Target, the DRBM domain of mouse CDKN2A-interacting protein: NHGELLNAAIEALKATLDVFFVPLKELADLPQNKSSQESIVCELRCKSVYLGTGCGKSKENAKAVASREALKLFLK

Starting antibody Fv: VH: QVQLQQPGAELVKPGASVKLSCKASGYTFIVQNMHWVKQRPGRGLEWIGRIFPYYGDIAYNEKFKSKATLQVDKPSSTAYMQLSSLTSEDSAVYYCARLIGHFMRLLDYWGQGTTLTVSS VL: QAVVTQESALTTSPGETVTLTCRSSTGAVTDSNYANWVQEKPDHLFTGLIGGTSNRAPGVPARFSGSLIGDKAALTITGGQTEDEAIYFCALLYNDPWVFGGGTKLTVL

In silico complex, binder last:
């Protein structure tokens, strides 16, 4: 569970994880759909440092993908 | 481990076209904008354009609209820029650079650049 | 057509604080310009440091900070190091074209 591991790492640094969501088409500067099927992008940040980005059909899926990307920063 | 790999050099004749490549690895290619930048000695850096790989949506610097064509190949995580009707003014180093974050909009990783020489 | 202006060269010493600036010909630089700072070292080695005015890339030393000072974007290096000797470009976003400044050569003696 990448989200749980990331939260643990951030808590160990005594910091707060900032979580942002944006529709995928907004990121591409495209007109928004009325459909609820639009993908969501999650951007993770801590203390003004970029950690990772993920895309999925739900906020939960997007955050899970973003968390996996962010965890790569702690593997070295 | 993010890498943007570009060929080091290309030599072409005036009037020809060239297709420059930028192979991305180590991140989710399709949801990050890829940017292209031109560098000539003494002329600084010029932004050429960007492509969002998921949708293939492109924005060009107006100066380069009739010169450059941006493309991606999603399965290979490779971005391309074709330059047409080459002249000596197109001789430069060309970089790809990824932009991260909707709110940060940071050009964090850059390719090593391709040196294009247009020579008769 | 926007022009972005930077100091041509600055000299500092190890341990000193230096501030590089980035001015827009169209008016005050704001957060809507998403100011970027990019470092170029020898053999065309480019590394992004700051974007969106003040946000650092992962792994960028904390001595690098970005801000708006007056009408300009600024990169401040607090306690400069010899390895910070490089050319620093700023870039500003104007609703699609990014425009780069001419670059500041920072010498650390």
């Amino acid at each position: 569970n990448h989200g749980e591991l990331l939260n643990a790492a951030i808590e160990a640094l005594k910091a707060t994880l900032d979580v942002f969501f944006v529709p995928l088409k907004e990121l591409a500067d495209l007109p928004q759909n009325k459909s609820s099927q639009e993908s969501i992008v999650c951007e993770l940040r801590c203390k003004s440092v970029y950690l990772g980005t993920g895309c999925g059909k739900s906020k939960e899926n997007a955050k899970a993908v973003a968390s996996r990307e962010a965890l790569k920063l702690f593997l070295k | 481990q993010v890498q943007l790999q570009q060929p080091g050099a290309e030599l072409v004749k005036p009037g020809a076209s060239v297709k420059l490549s930028c192979k991305a690895s180590g991140y989710t290619f399709i949801v990050q904008n890829m940017h292209w930048v031109k560098q000539r000695p003494g002329r600084g850096l010029e932004w050429i354009g960007r492509i969002f790989p998921y949708y293939g949506d492109i924005a060009y610097n107006e100066k380069f609209k009739s010169k450059a064509t941006l493309q991606v190949d999603k399965p290979s995580s490779t971005a391309y820029m074709q330059l047409s009707s080459l002249t000596s003014e197109d001789s430069a180093v060309y970089y790809c650079a990824r932009l991260i974050g909707h709110f940060m909009r940071l050009l964090d990783y850059w390719g090593q650049g391709t040196t294009l020489t247009v020579s008769s | 057509q926007a022009v972005v202006t930077q100091e041509s060269a600055l000299t500092t010493s190890p341990g000193e604080t230096v501030t590089l600036t980035c001015r827009s010909s169209t008016g005050a630089v704001t957060d809507s310009n998403y100011a970027n700072w990019v470092q170029e070292k020898p053999d065309h080695l480019f590394t992004g440091l700051i974007g969106g005015t003040s946000n650092r890339a992962p792994g960028v030393p904390a001595r690098f900070s970005g801000s708006l000072i007056g009408d300009k974007a600024a990169l401040t290096i607090t306690g400069g190091q010899t390895e910070d000797e490089a050319i620093y470009f700023c870039a500003l976003l104007y609703n699609d074209p990014w425009v780069f400044g001419g670059g500041t050569k920072l010498t650390v003696l």

The site spans a helical stretch of the target from Leu24 to Ala28, the loop residues Asp29 and Leu30, and strands carrying Phe20, Val22, Glu43, Arg45, Tyr50 and Cys55. At the outset, heavy-chain CDR-H2 covers the helical stretch and loop, CDR-H3 lies against the strands, and light-chain CDR-L2 meets the region around target Ser48. Numbering is sequential along each chain. All structures and outcomes here come from computation, and none is measured.

## Step 1: heavy-chain Tyr55

Leucine in place of heavy-chain Tyr55 leaves the antibody a far weaker predicted binder. The tyrosine rests against target Leu24, Lys25, Ala28 and Leu30, whereas the variant cannot be placed reliably on the target. Leucine is hydrophobic too, but probably lacks the reach and flat surface to cover this patch.

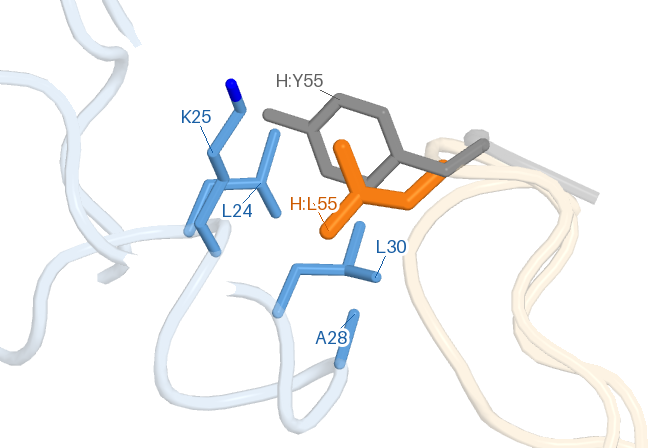
Leucine in place of heavy-chain Tyr55, overlaid on the earlier pose near Leu24, Lys25, Ala28 and Leu30, with the old side chain gray, the new one orange and target residues blue. Each close-up shows one of several predicted models, with close polar atoms joined by dashes; a bond that most other predictions lack is treated as absent in the text.

## Step 2: heavy-chain Asp57

Proline in place of heavy-chain Asp57 favors predicted binding. The aspartate lies against target Leu30, while the proline has no consistent contact. Other heavy-chain residues gain, however: Ile58 meets Leu30, Asn33 hydrogen-bonds to the target's Leu27 backbone, and Tyr55 hydrogen-bonds to target Glu38. Removing a negative charge beside a leucine, and near acidic target Asp29, may be what helps. The proline enters the working design.

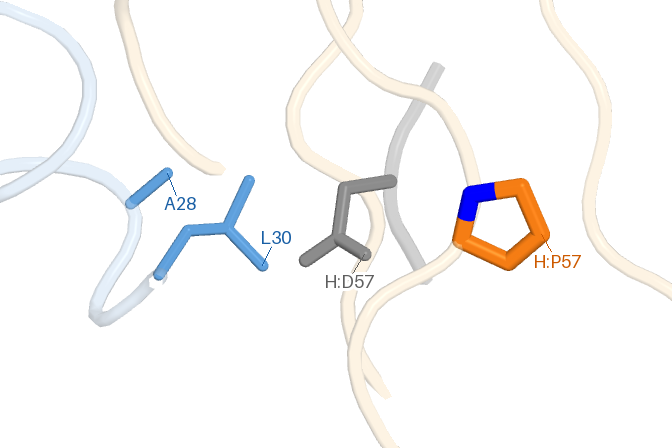
Proline in place of heavy-chain Asp57, with target Ala28 and Leu30.

## Step 3: heavy-chain Asn33, Arg50 and Tyr55

Leucine in place of heavy-chain Asn33, glycine in place of Arg50 and arginine in place of Tyr55 together produce far looser predicted binding than the working design. No dependable pose emerges. The substitutions remove the side chains that hydrogen-bond to the target's Leu27 backbone, form a salt bridge with Asp29 and cover the helical patch, so the loss cannot be assigned to any one.

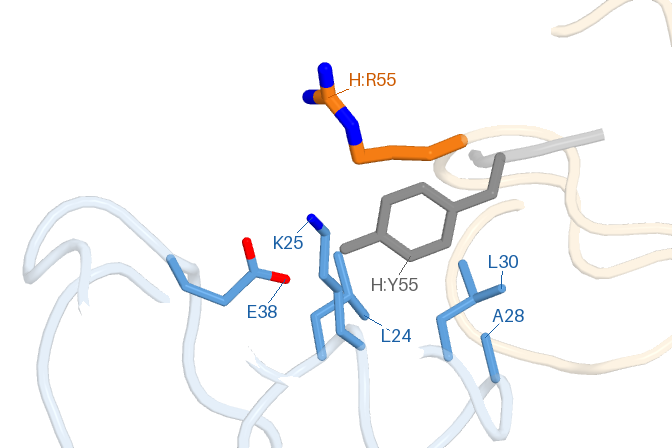
Arginine in place of heavy-chain Tyr55, overlaid on the earlier pose near target Leu24, Lys25, Ala28, Leu30 and Glu38.

## Step 4: heavy-chain Val31

With isoleucine in place of heavy-chain Val31, the predicted hold on the target is firmer than the working design's. Both residues touch target Leu24 and Cys55, and the extra carbon plausibly fills this nonpolar spot better. Elsewhere in the heavy chain, Pro57 now meets target Leu30, and Phe103 gains contact with Phe21 and a backbone hydrogen bond to Glu43. The contacts gained in step 2 lapse. The isoleucine is carried forward.

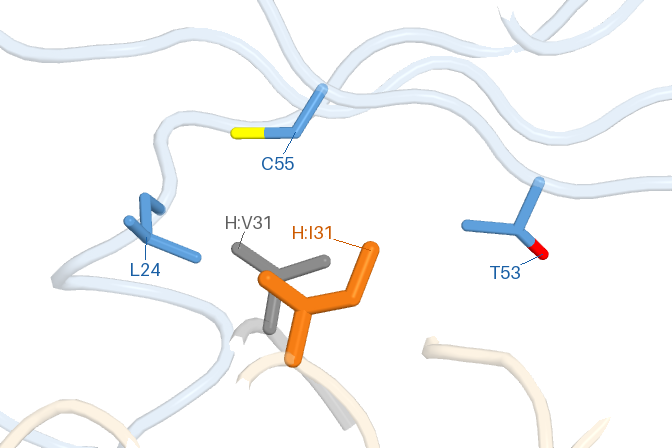
Isoleucine in place of heavy-chain Val31, with target Leu24, Thr53 and Cys55.

## Step 5: heavy-chain Tyr55, light-chain Arg56 and Pro58

The antibody is altered by tryptophan in place of heavy-chain Tyr55, valine in place of light-chain Arg56 and isoleucine in place of light-chain Pro58. Its predicted grip is greatly loosened. Tryptophan covers the same patch as tyrosine, and isoleucine keeps proline's contacts with target Tyr50 and Leu73. Valine retains the backbone pairing with target Ser48, but loses the pairing with Tyr50 and the contact with Val49. Disturbing this strand-like edge could be costly, though the substitution is not isolated.

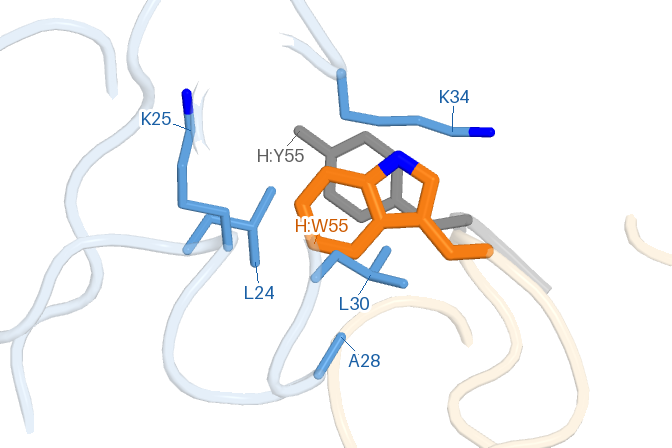
Tryptophan in place of heavy-chain Tyr55, with target Leu24, Lys25, Ala28, Leu30 and Lys34.

## Step 6: light-chain Ser54

Arginine in place of light-chain Ser54, set against the working design, comes out roughly tied in predicted binding. Either residue only grazes target Ser48, which suggests a peripheral position with room for a long, charged side chain but no partner for it. Serine stays.

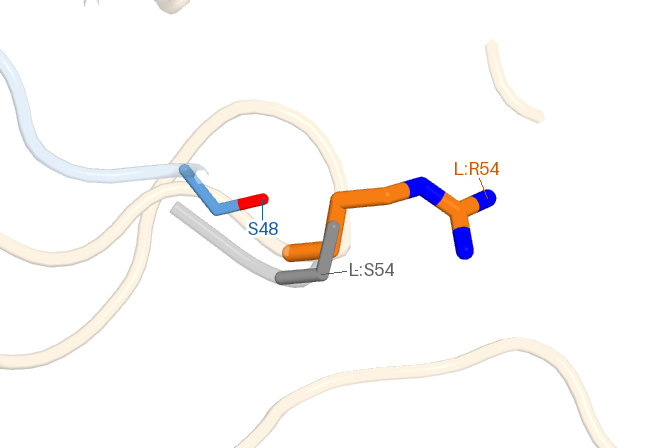
Arginine in place of light-chain Ser54, with target Ser48.

## Step 7: heavy-chain Met104

Serine in place of heavy-chain Met104 makes the antibody a weaker predicted binder. Methionine stretches across target Glu43, Arg45 and Tyr50. Serine keeps the backbone hydrogen bond to Glu43 and adds one from its hydroxyl, but gives up that packing. A long, flexible side chain seems worth more here than the extra polar bond.

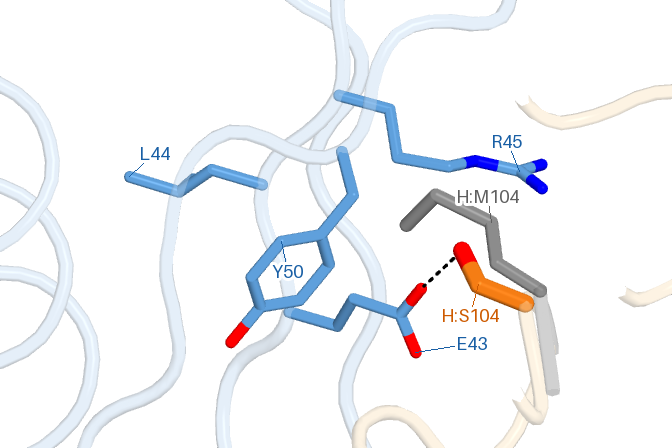
Serine in place of heavy-chain Met104, with target Glu43, Leu44, Arg45 and Tyr50.

## Step 8: heavy-chain Arg50

Serine in place of heavy-chain Arg50 strongly disfavors predicted binding. The salt bridge to target Asp29 disappears, and the short, neutral serine finds no lasting contact. Heavy-chain Pro57 and Phe103 also lose touch with target Leu30 and Phe21, respectively. The charge pair appears to anchor this side of the interface.

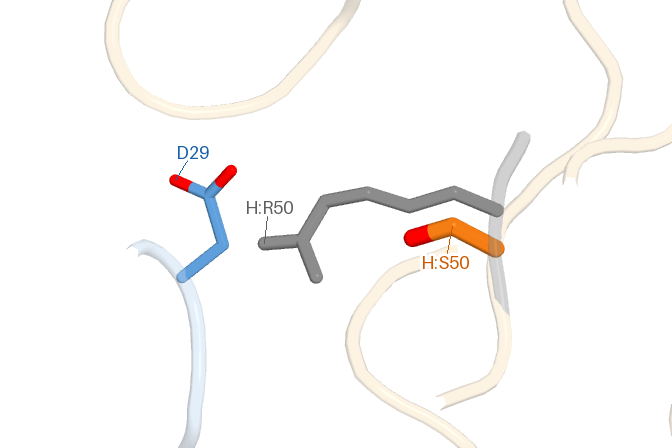
Serine in place of heavy-chain Arg50, with target Asp29.

## Step 9: light-chain Pro58

Lysine in place of light-chain Pro58 produces looser computed binding than the working design. Proline sits against target Tyr50 and Leu73, while lysine keeps only Leu73, and several heavy-chain contacts shift. A compact, nonpolar ring probably suits the aromatic Tyr50 better than a flexible, charged chain does.

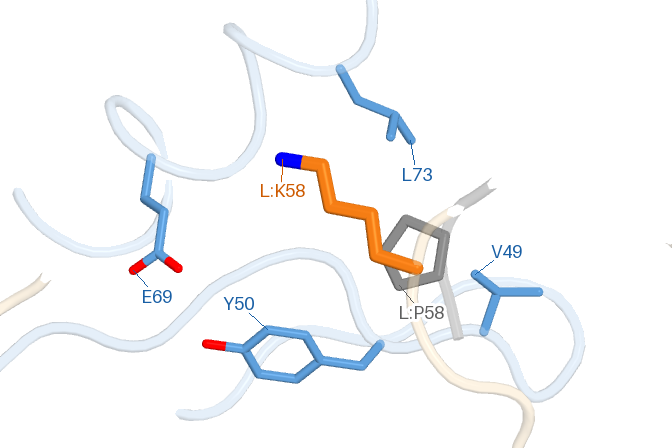
Lysine in place of light-chain Pro58, with target Val49, Tyr50, Glu69 and Leu73.

## Step 10: heavy-chain Phe52 and Tyr55, light-chain Ser54

With lysine in place of heavy-chain Phe52, phenylalanine in place of heavy-chain Tyr55 and threonine in place of light-chain Ser54, the modelled hold is far looser than the working design's. The variant's position on the target is uncertain. Both aromatics originally rest on the helical stretch, with Phe52 against target Leu24, Leu27 and Ala28. Putting a charge there is a plausible cause, but this combination cannot separate it from the loss of the tyrosine hydroxyl or the light-chain substitution.

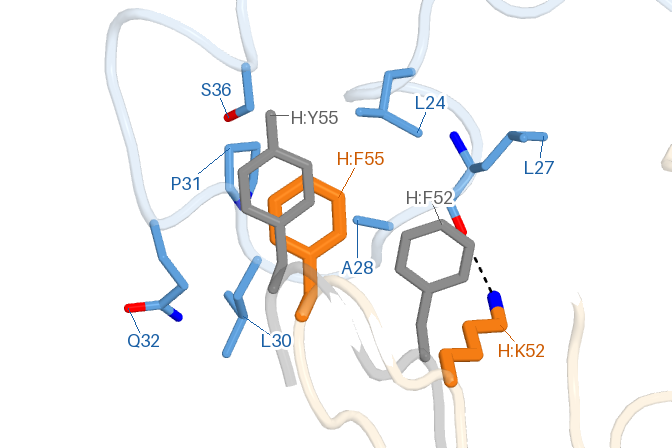
Phenylalanine in place of heavy-chain Tyr55 and lysine in place of Phe52, with target residues including Leu24, Leu27, Ala28 and Leu30.

## Step 11: light-chain Asn55

The antibody receives tyrosine in place of light-chain Asn55, and its predicted grip is loosened. Asparagine hydrogen-bonds to target Arg45, whereas tyrosine only leans on Arg45 and Ser48. Heavy-chain Phe103 also loses its Phe21 contact and its backbone bond to target Glu43. The bulky ring may fit this polar spot less well than the amide.

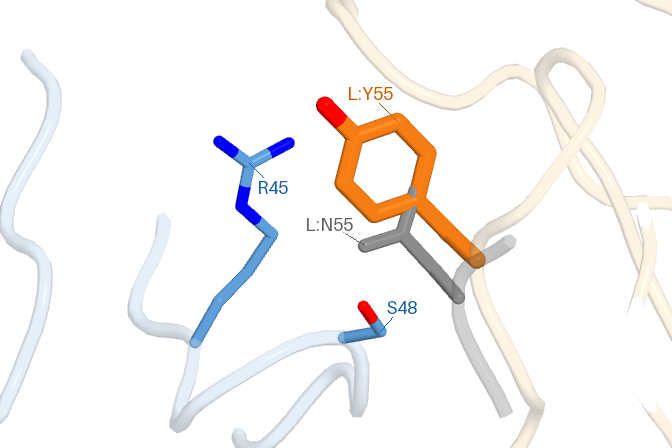
Tyrosine in place of light-chain Asn55, with target Arg45 and Ser48.

## Step 12: heavy-chain Phe52

Lysine in place of heavy-chain Phe52, this time alone, gives the working design a large advantage in predicted binding. Again no credible pose is found, so this substitution could by itself account for step 10. Target Leu24, Leu27 and Ala28 form a nonpolar surface that suits a phenyl ring and presumably cannot compensate for burying a charge.

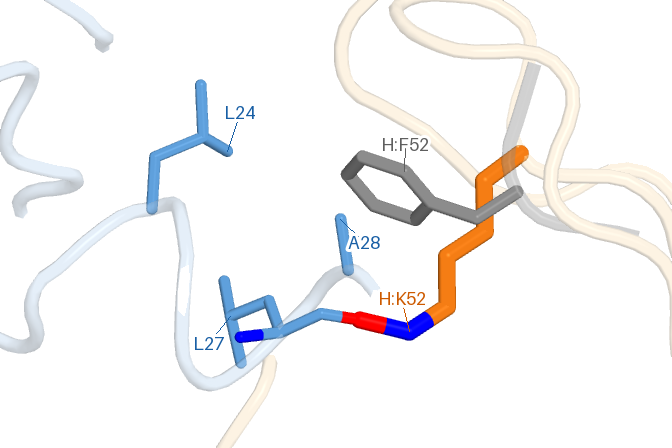
Lysine in place of heavy-chain Phe52, with target Leu24, Leu27 and Ala28.

## Step 13: light-chain Asn55

Serine in place of light-chain Asn55 yields a weaker predicted binder. Serine still hydrogen-bonds to target Arg45, so the local contacts do not explain the decline. Farther away, heavy-chain His102 gains target Glu26 and Phe103 loses Phe21. Taken with step 11, this suggests that asparagine's size and geometry matter beyond simply supplying a hydrogen bond.

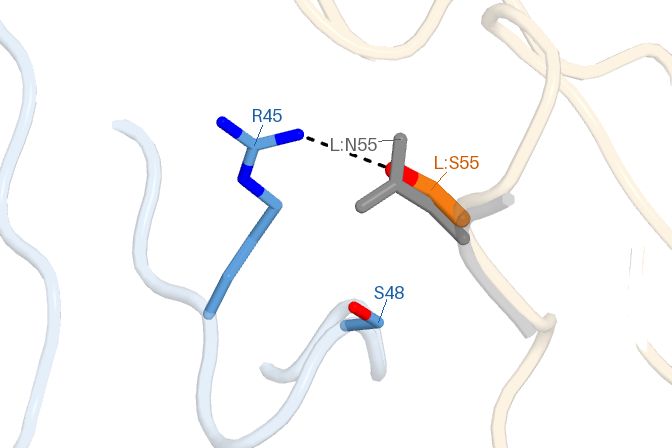
Serine in place of light-chain Asn55, with target Arg45 and Ser48.

## Step 14: heavy-chain Tyr54 and Gly101, light-chain Ala57

Phenylalanine in place of heavy-chain Tyr54, alanine in place of heavy-chain Gly101 and leucine in place of light-chain Ala57 jointly disfavor predicted binding by a wide margin. The complex has no trustworthy pose. Beforehand, Tyr54 touches target Leu24, Gly101 just brushes Leu27 and Glu43, and Ala57 skims Val49. Enlarging the small residues might crowd the interface or reshape a loop, but the cause is unresolved.

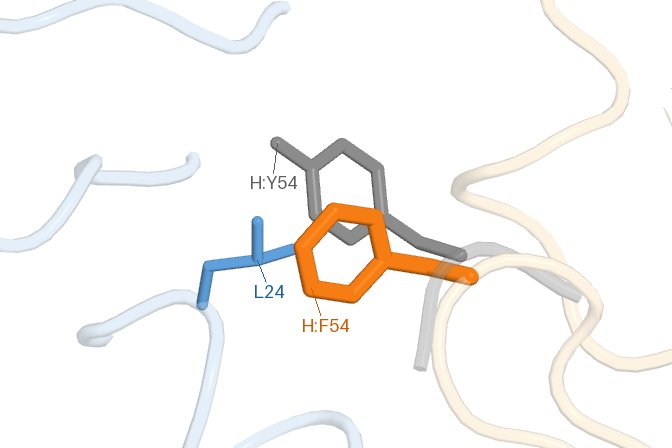
Phenylalanine in place of heavy-chain Tyr54, overlaid on the earlier pose near target Leu24.

## Step 15: heavy-chain Arg50, Tyr55 and Gly101

Glutamine in place of heavy-chain Arg50, leucine in place of Tyr55 and leucine in place of Gly101 produce much looser predicted binding than the working design. The variant cannot be positioned with confidence. Neutral glutamine cannot form the salt bridge to target Asp29, and leucine at 55 repeats step 1. Either could suffice, so little is learned about Gly101.

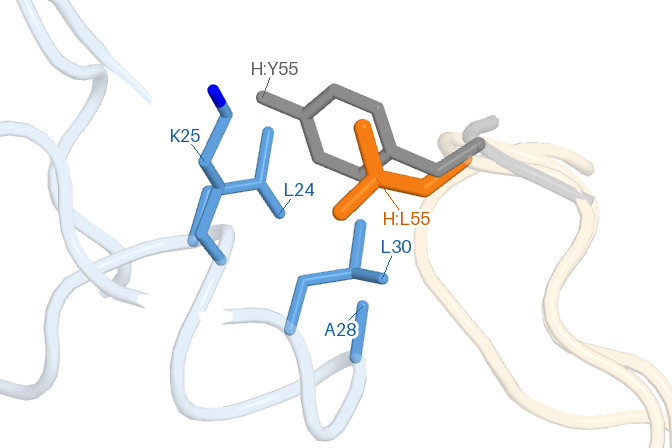
Leucine in place of heavy-chain Tyr55, overlaid on the earlier pose near target Leu24, Lys25, Ala28 and Leu30.

## Step 16: heavy-chain Pro57 and Phe103, light-chain Ser54

With asparagine in place of heavy-chain Pro57, tyrosine in place of heavy-chain Phe103 and valine in place of light-chain Ser54, the predicted hold is firmer than the working design's. Asparagine keeps the contact with target Leu30 and adds a hydrogen bond to the Ala28 backbone. Tyrosine retains the contacts with target Phe20 and Glu43, trading packing on Phe21 and Val22 for a hydrogen bond to the Phe21 backbone. Valine remains at the fringe of target Ser48. The new backbone bonds are a plausible source of the gain, although no substitution is isolated. All three are carried forward.

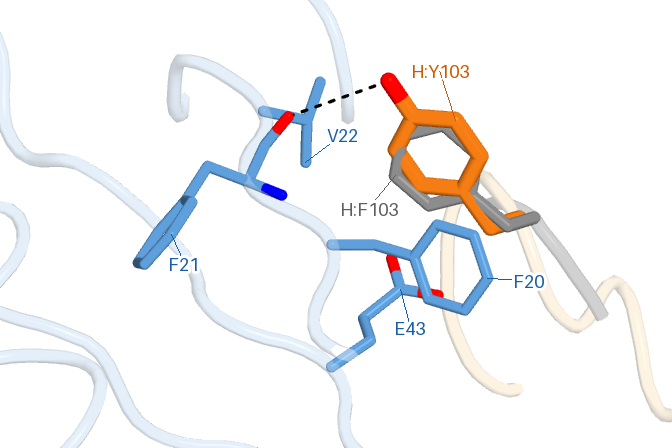
Tyrosine in place of heavy-chain Phe103, with target Phe20, Phe21, Val22 and Glu43.

## Step 17: heavy-chain Asn57

The antibody is altered by tryptophan in place of heavy-chain Asn57, and its predicted grip is sharply loosened. Tryptophan still reaches target Leu30 but loses the hydrogen bond to the Ala28 backbone. Proline lacks that bond too and is tolerated, so the bulk of the indole probably contributes. Asparagine stays.

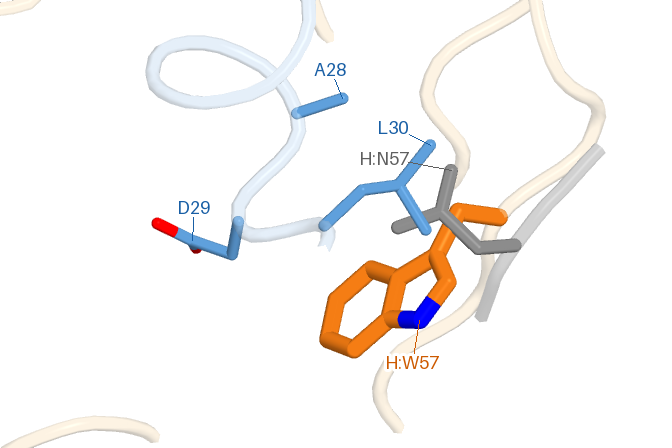
Tryptophan in place of heavy-chain Asn57, with target Ala28, Asp29 and Leu30.

## The resulting design

The best design overall comes from step 16 and carries heavy-chain Ile31, Asn57 and Tyr103 with light-chain Val54. Its modelled interface is confident, and it is predicted to bind far better than the starting antibody.

Final sequence: VH: QVQLQQPGAELVKPGASVKLSCKASGYTFIIQNMHWVKQRPGRGLEWIGRIFPYYGNIAYNEKFKSKATLQVDKPSSTAYMQLSSLTSEDSAVYYCARLIGHYMRLLDYWGQGTTLTVSS VL: QAVVTQESALTTSPGETVTLTCRSSTGAVTDSNYANWVQEKPDHLFTGLIGGTVNRAPGVPARFSGSLIGDKAALTITGGQTEDEAIYFCALLYNDPWVFGGGTKLTVL

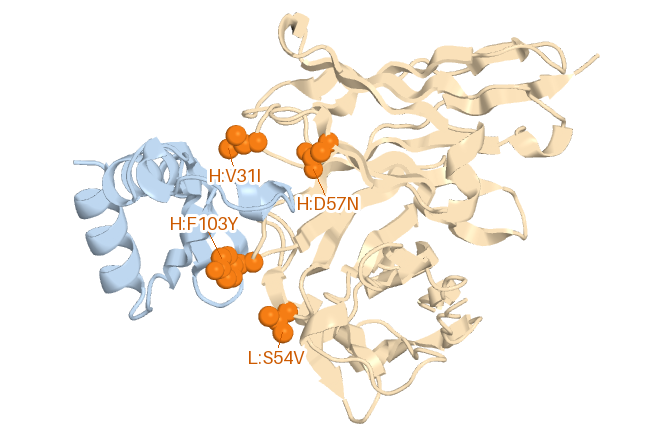
The whole final complex, with the target pale blue, the antibody pale orange and side chains that differ from the start as orange spheres.

Around the target's helical stretch, the predictions favor heavy-chain aromatics, Phe52 and Tyr55, over the patch from Leu24 to Leu30, with Arg50 pairing with target Asp29. Isoleucine is preferred to valine at heavy-chain 31, against target Leu24 and Cys55. Heavy-chain 57 appears to need a compact, uncharged residue.

Along the strands, they favor a long side chain at heavy-chain 104, as methionine provides over target Arg45 and Tyr50. Heavy-chain Tyr103 and Asn57 offer hydrogen bonds to the target backbone, with the caveat that their benefit is seen only in combination. In the light chain, the preferred arrangement has Asn55 bonding to target Arg45, Arg56 pairing its backbone with Ser48 and Tyr50, and Pro58 against Tyr50 and Leu73, while position 54 seems permissive.

The predictions argue against lysine on the nonpolar contacts at heavy-chain 52 or light-chain 58, loss of the Asp29 salt bridge, smaller side chains at heavy-chain 55 or 104, and bulky rings at heavy-chain 57 or light-chain 55.